# Designing a minibinder against a Methylobacterium Hpt domain

The target is an Hpt domain-containing protein from Methylobacterium.

Target sequence: MADWPKDLDRTTHDQVTNLLGAMHARPLLLMLRGLAADLAGNTDGSLVGPDGLASIHRLKSEAGLMGFARLSAACGAFDDVHAGHGPAGSAIPELRSAIASALLIMDDLTGPADLGQASR

Starting binder: SPGNIRIYIVRVVFMEIFEKLGDEDEEELKEIKKEIVKAIREEDNERVIRLVKRLIRIVEKKGSDEVSKEIIGKLETLVDLFRRA

This is the structural model for those sequences.
Amino acid sequence: MADWPKDLDRTTHDQVTNLLGAMHARPLLLMLRGLAADLAGNTDGSLVGPDGLASIHRLKSEAGLMGFARLSAACGAFDDVHAGHGPAGSAIPELRSAIASALLIMDDLTGPADLGQASR
Amino acid sequence: SPGNIRIYIVRVVFMEIFEKLGDEDEEELKEIKKEIVKAIREEDNERVIRLVKRLIRIVEKKGSDEVSKEIIGKLETLVDLFRRA
């Protein structure tokens, strides 16, 4: 399913989470997850509209910052195809696959059992 | 969505600066924070980096104790993050 070494650049991710500490890193991951999940719910037509394109541009940047390298690259590829007037539909399958993979990793990183139930 | 992830990170770092270094330079630090937030919204990463480096110099002037070194390390991490973006 998710290929963690390619989907998550652990060095980049750990830099951000170590900078913030666990208490502030969780809300950040939940913000990123919300953006990714909202895009996962968009139709193909919605993705190529102005709101979808703005969200993809934002997700490219924010996923990259958090170390979600595959997701960031998939957003960039979508942007490149659309900017070049290519068939945006050709980039949608990888974008959806990258989103699905990133959501699984984010759920693993932020699961209630890992953060809210860490005490014994 | 409620906020920009980069702006959130900057706010957390500044909250830590205010808590650990006190409020002696609070007005100058608040102005730098506002300029960083503006530069993030303008997607001007070079300006963000310059402003964070200016903040490093301000912290260096306060001293070289363990608290100051810890904060400088976090600010250097912030520079690295904005170089990659």
């Amino acid at each position: 399913m998710a290929d963690w070494p390619k989907d998550l650049d652990r060095t980049t991710h750990d830099q951000v989470t170590n900078l913030l500490g666990a208490m502030h890193a969780r809300p950040l991951l939940l913000m990123l997850r919300g953006l990714a999940a909202d895009l996962a719910g968009n139709t193909d037509g919605s993705l190529v509209g102005p709101d979808g394109l703005a969200s993809i541009h934002r997700l490219k940047s924010e996923a990259g910052l958090m170390g979600f390298a595959r997701l960031s690259a998939a957003c960039g590829a979508f942007d490149d195809v659309h900017a070049g007037h290519g068939p945006a539909g050709s980039a949608i399958p990888e974008l959806r696959s990258a989103i699905a993979s990133a959501l699984l990793i984010m759920d693993d990183l932020t699961g209630p059992a890992d953060l809210g139930q860490a005490s014994r | 969505s409620p906020g920009n992830i980069r702006i959130y990170i900057v706010r957390v770092v500044f909250m830590e600066i205010f808590e650990k270094l006190g409020d002696e330079d609070e007005e100058e630090l608040k102005e730098i924070k506002k300029e960083i937030v503006k530069a993030i919204r303008e997607e001007d990463n070079e300006r963000v980096i310059r402003l964070v480096k200016r903040l490093i110099r301000i912290v260096e002037k306060k001293g070289s104790d363990e608290v100051s070194k810890e904060i400088i390390g976090k600010l250097e991490t912030l520079v690295d993050l904005f170089r990659r973006a």

All structures and binding effects described here are predicted, not measured.

## The helix 1 and helix 4 faces

The first design pairs binder mutations Y8W and L81N. Y8 lies against target H24 and L28 and hydrogen-bonds to the H24 backbone, while L81 touches target V16 and L65. The predicted outcome is a steep decline in binding, so the starting binder remains the parent, the design on which mutations are made. W8 keeps both neighbours but loses the hydrogen bond, N81 only grazes its site, and binder R6, I9 and K74 also lose contacts. Either the bulkier ring or an amide facing nonpolar residues could be responsible.

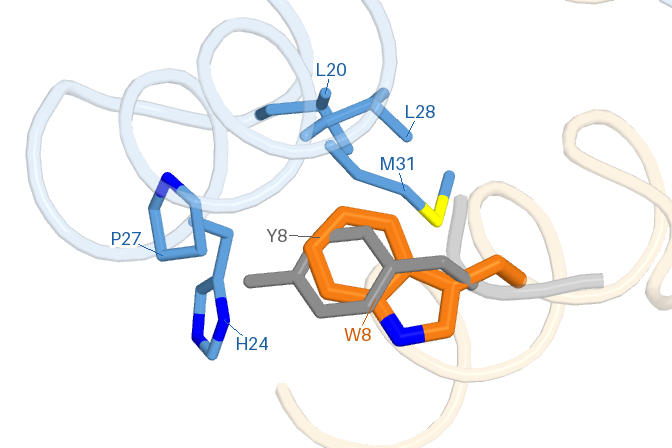
Y8W, with the old side chain gray, the new one orange, and target L20, H24, P27, L28 and M31 blue. The close-ups each come from a single predicted structure, whose polar contacts are dashed; the text follows the consensus of the predictions, so the two can differ.

I5E replaces an isoleucine touching target L28, L32 and E62. The modelled complex is about as stable as before, and the parent stays. E5 forms a salt bridge with target R58 but sits near the like charge of E62, so the effects may cancel.

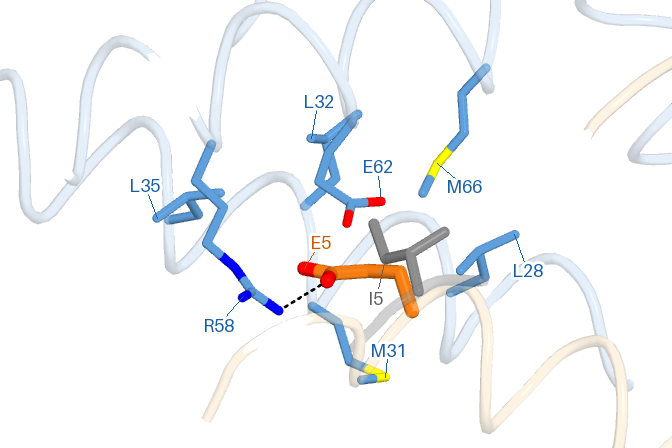
I5E among target L28, M31, L32, R58 and E62.

V13 rests on target L19. Given V13I, binding is expected to diminish. I13 still touches L19, but binder K74 loses its hydrogen bond to that residue's backbone, perhaps because the extra methyl group shifts a close fit.

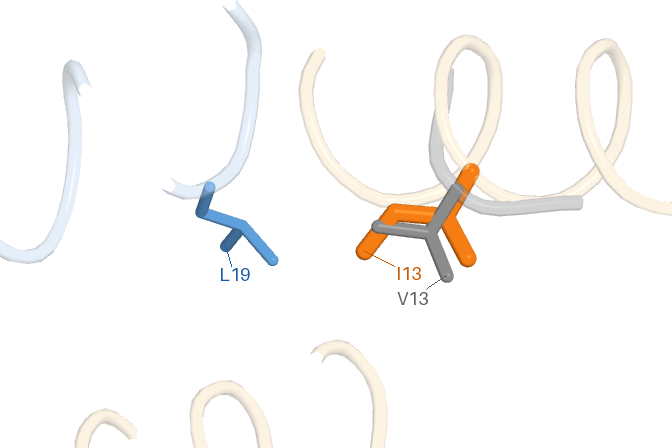
V13I beside target L19.

## Loop position 43 and the end of helix 4

E43K and R84G alter a glutamate hydrogen-bonded to target H57 and an arginine that touches target T12 and hydrogen-bonds to Q15. This design is a weaker predicted binder than the parent. Neither new residue holds a steady contact, so either loss could contribute.

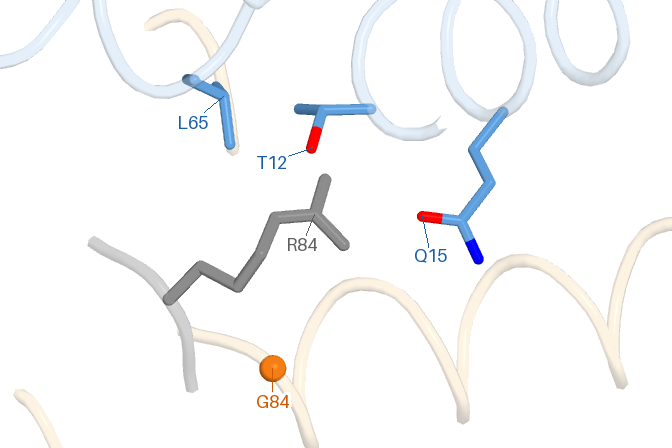
R84G near target T12, Q15 and L65.

E43R changes only the partner of target H57. With this mutation, the target is predicted to find the binder an essentially unchanged partner, and the parent stays. R43 makes no lasting contact, so the H57 bond appears dispensable. That casts suspicion on R84G in the previous design, without isolating it.

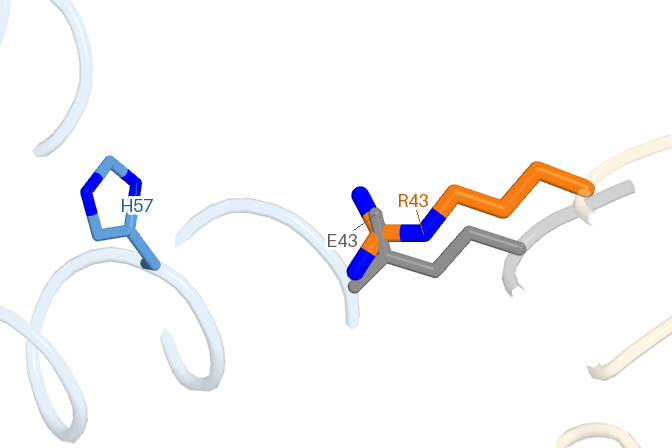
E43R beside target H57.

L81I reshapes the side chain lying against target V16 and L65. The predicted outcome is an improvement, and this design becomes the parent. I81 touches the same residues, so the contacts do not explain the gain, though branching nearer the backbone may suit this nonpolar patch.

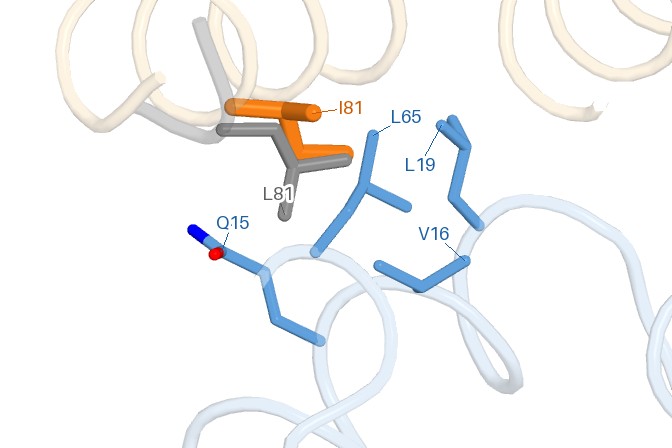
L81I with target Q15, V16, L19 and L65.

## Helix 1 against target L20 and L28

Y8G and I9T come together. In this parent, Y8 touches target H24, P27, L28 and M31 and bonds to the H24 backbone, while I9 meets target L20 and L28. The pair greatly destabilizes the modelled complex. G8 merely brushes L28, and T9 retains only L20. Lost hydrophobic burial is the likely cause, with each mutation's share unknown.

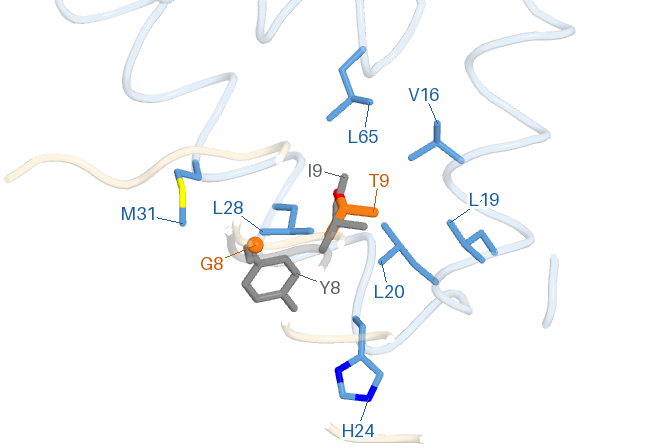
Y8G and I9T facing target L20, H24, L28 and M31.

I9V shortens the side chain spanning target L20 and L28, and the accompanying I40V alters a helix 2 residue with no steady target contact. Binding is expected to diminish. V9 reaches L20 but no longer L28, while V40 stays off the interface. This suggests that the full length of isoleucine matters at position 9.

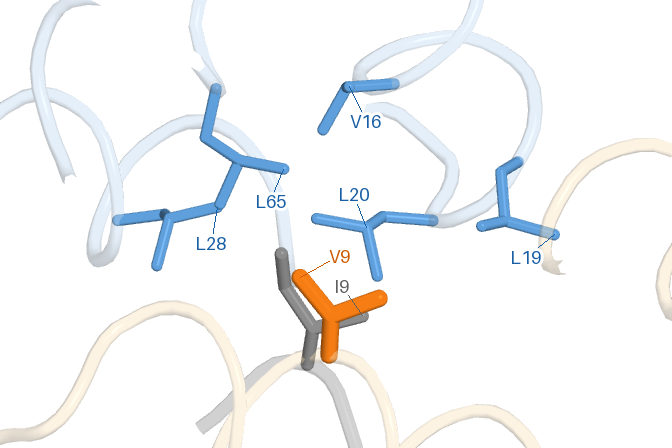
I9V among target V16, L19, L20, L28 and L65.

I9S changes the same isoleucine, alongside D80N at a position just grazing target Q15. The design is a far weaker predicted binder than the parent. S9 scarcely reaches target L19 and L20, and N80 remains marginal. A small hydroxyl side chain probably serves this leucine-rich surface poorly, although D80N is not tested separately.

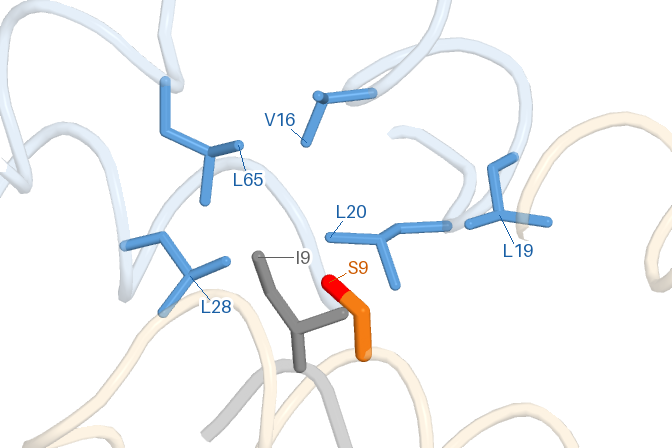
I9S among target V16, L19, L20, L28 and L65.

## The N-terminal loop and the flanks of helix 1

G3 hydrogen-bonds to target R58 through its backbone. With G3N built in, the binder is computed to be about as tight a partner, and the parent stays. N3 keeps the bond, as is reasonable for an interaction that needs no side chain.

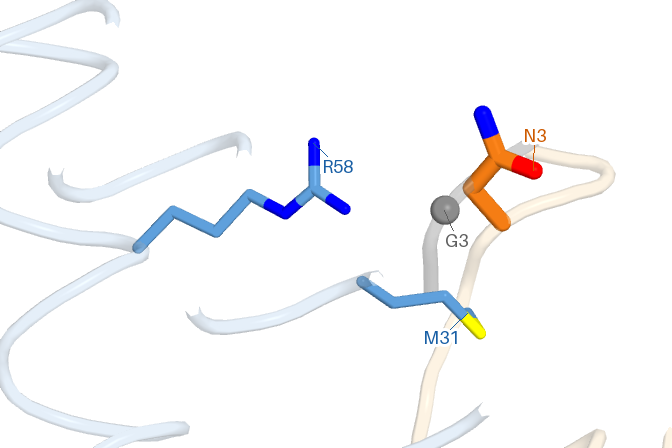
G3N near target M31 and R58.

M15P replaces a helix 1 methionine in light contact with target H24. Predicted binding declines sharply. P15 has no steady contact, binder Y8 loses its bond to the target H24 backbone, and binder I9 leaves target L20. Proline cannot donate a helical backbone hydrogen bond, so it probably distorts the helix carrying these residues.

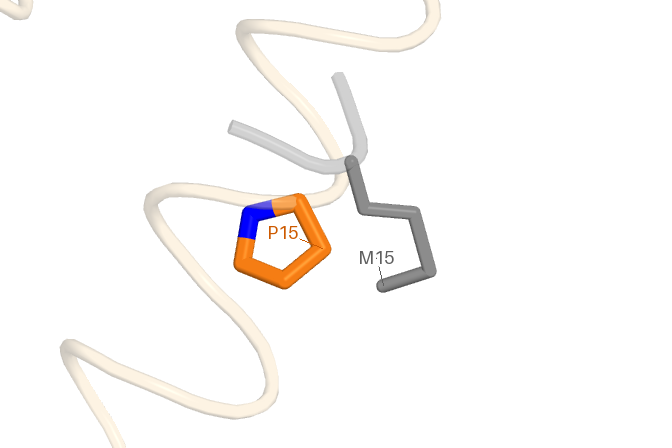
M15P, with the old binder laid onto the new pose and no target residue close enough to draw.

The next design combines I5G with I40V. I5 touches target L28, M31, L32 and E62 and bonds to E62 through its backbone, while I40 has no steady target contact. The pair stabilizes the modelled complex, and both mutations join L81I in the parent. G5 keeps only the backbone bond and V40 remains uninvolved. Binder Y8 gains target L20, while binder I81 loses target L65. Removing bulk may let helix 1 settle more favorably, but a contribution from I40V cannot be excluded.

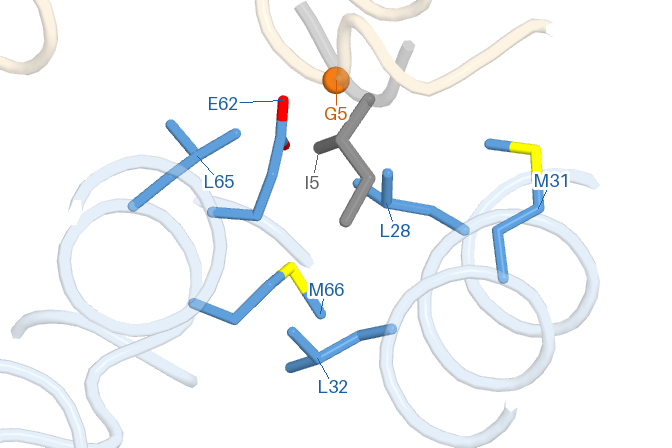
I5G facing target L28, M31, L32 and E62.

## Polar contacts around the rim

K74E reverses the charge of a residue that leans on target L19 and hydrogen-bonds to its backbone. Binding is expected to be essentially unaltered, and the mutation is not carried forward. E74 loses the bond but still touches L19, suggesting that the bond adds little. Its loss alone is therefore unlikely to explain the V13I result.

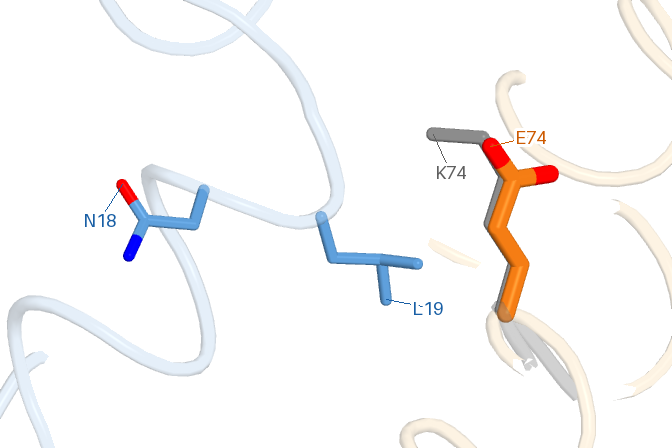
K74E beside target N18 and L19.

R6H replaces an arginine that hydrogen-bonds to the side chain and backbone of target S61 and lies against target L65. This variant is predicted to bind about as well as the parent, which is retained. H6 keeps only the L65 contact. The S61 bonds may gain little over bonds to water.

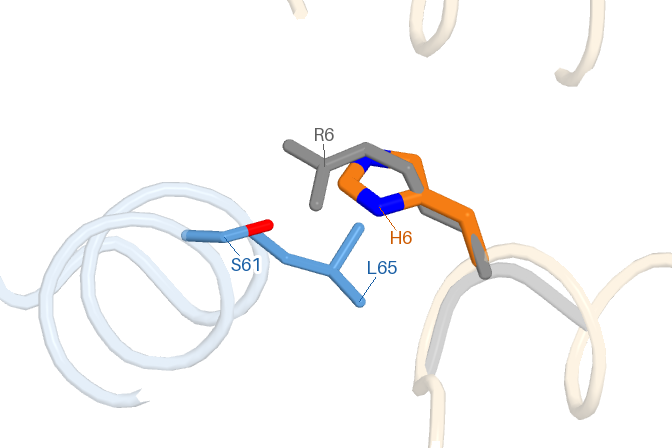
R6H beside target S61 and L65.

R84 now touches target T12 and hydrogen-bonds to target Q15 and the L65 backbone. With R84Q, the target is predicted to find much the same partner, so the parent stays. Q84 preserves just the Q15 bond. A polar side chain reaching Q15 may be enough, something the earlier glycine could not supply.

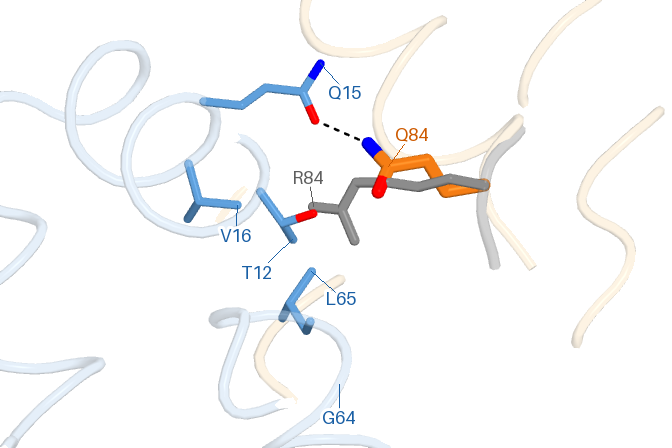
R84Q near target T12, Q15 and L65.

## Along the target's leucine-rich surface

G3D and G5W put side chains on glycines whose backbones bond to target R58 and E62, respectively. The predicted result is a large decline in binding. D3 loses R58, while W5 spreads over target L28, L32, E62, L65 and M66. Binder Y8 trades its bond to the target H24 backbone for one to the side chain, and binder I9 loses target L28. Despite its broad contact, tryptophan may wedge helix 1 out of place, though the aspartate could also be at fault.

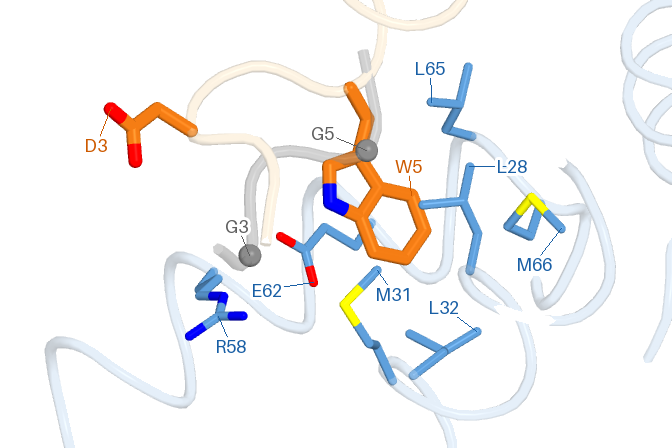
G3D and G5W with target L28, L32, R58, E62, L65 and M66.

Y8F and V12G alter residues that both touch target L20 and H24, with Y8 also meeting target L28 and bonding to the H24 backbone. Together they strongly destabilize the computed complex. F8 keeps the leucines but loses H24, and G12 makes no steady contact. The missing hydroxyl, the lost valine packing and glycine's poor helix propensity could all contribute.

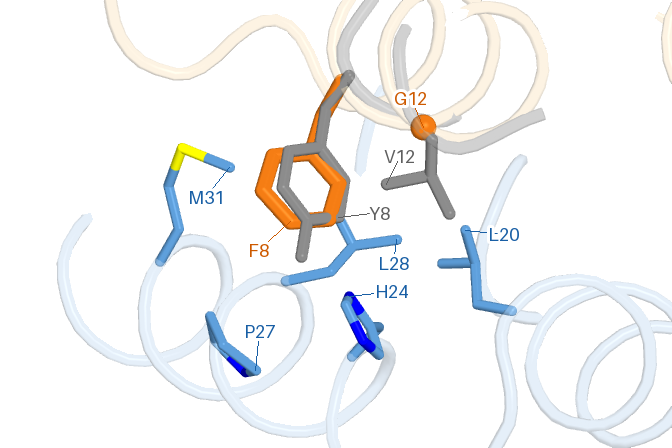
Y8F and V12G facing target L20, H24, P27, L28 and M31.

L78R and R84K change a leucine that skims target L19 and the arginine contacting target T12, Q15 and L65. Binding is expected to be greatly diminished. The binder cannot be placed reliably, so no new contacts can be read. One possibility is that L78 supports the binder's own core, where a charge would be disruptive.

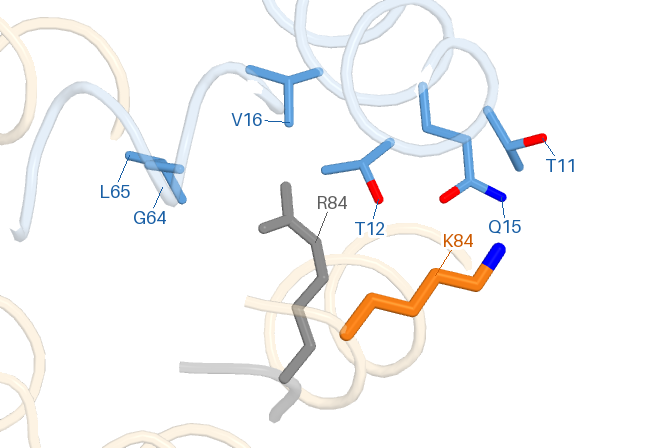
R84K near target T12, Q15, V16 and L65.

## What the target wants from a binder

The best design carries I5G, I40V and L81I, and is predicted to bind far better than the starting binder.

Final sequence: SPGNGRIYIVRVVFMEIFEKLGDEDEEELKEIKKEIVKAVREEDNERVIRLVKRLIRIVEKKGSDEVSKEIIGKLETLVDIFRRA

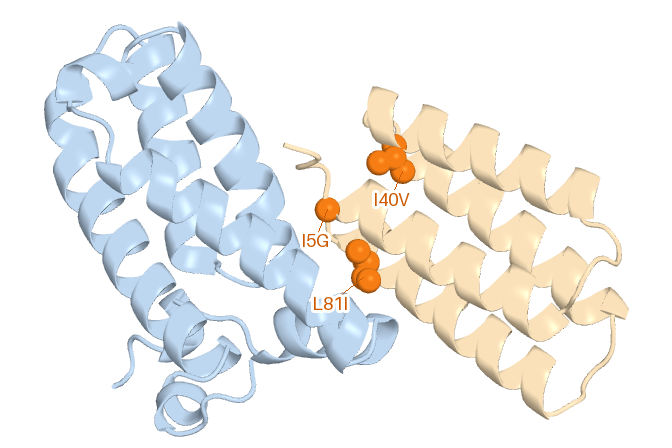
The whole final complex, with the target pale blue, the binder pale orange and side chains that differ from the start as orange spheres.

The predictions favor an unbroken helix 1 presenting Y8, I9, V12 and V13 to target L19, L20, H24 and L28. Position 8 appears to want tyrosine's ring and hydroxyl, position 9 a hydrophobic side chain long enough to reach target L28, and positions 12 and 13 compact nonpolar ones. Evidence for positions 8, 9 and 12 comes only from paired mutations, as does the preference for glycine at position 5.

On helix 4, they favor isoleucine at position 81, against target V16, and probably a polar side chain at 84 that reaches target Q15. Binder positions 3, 6, 43 and 74 each tolerate a substitution, and the side-chain hydrogen bonds at 6, 43 and 74 appear individually dispensable.

The predictions argue against proline at 15 and extra bulk at 13. With less certainty about the individual mutations, they also disfavor tryptophan at 5 or 8, smaller residues at 8, 9 or 12, arginine at 78, asparagine at 81 and glycine at 84.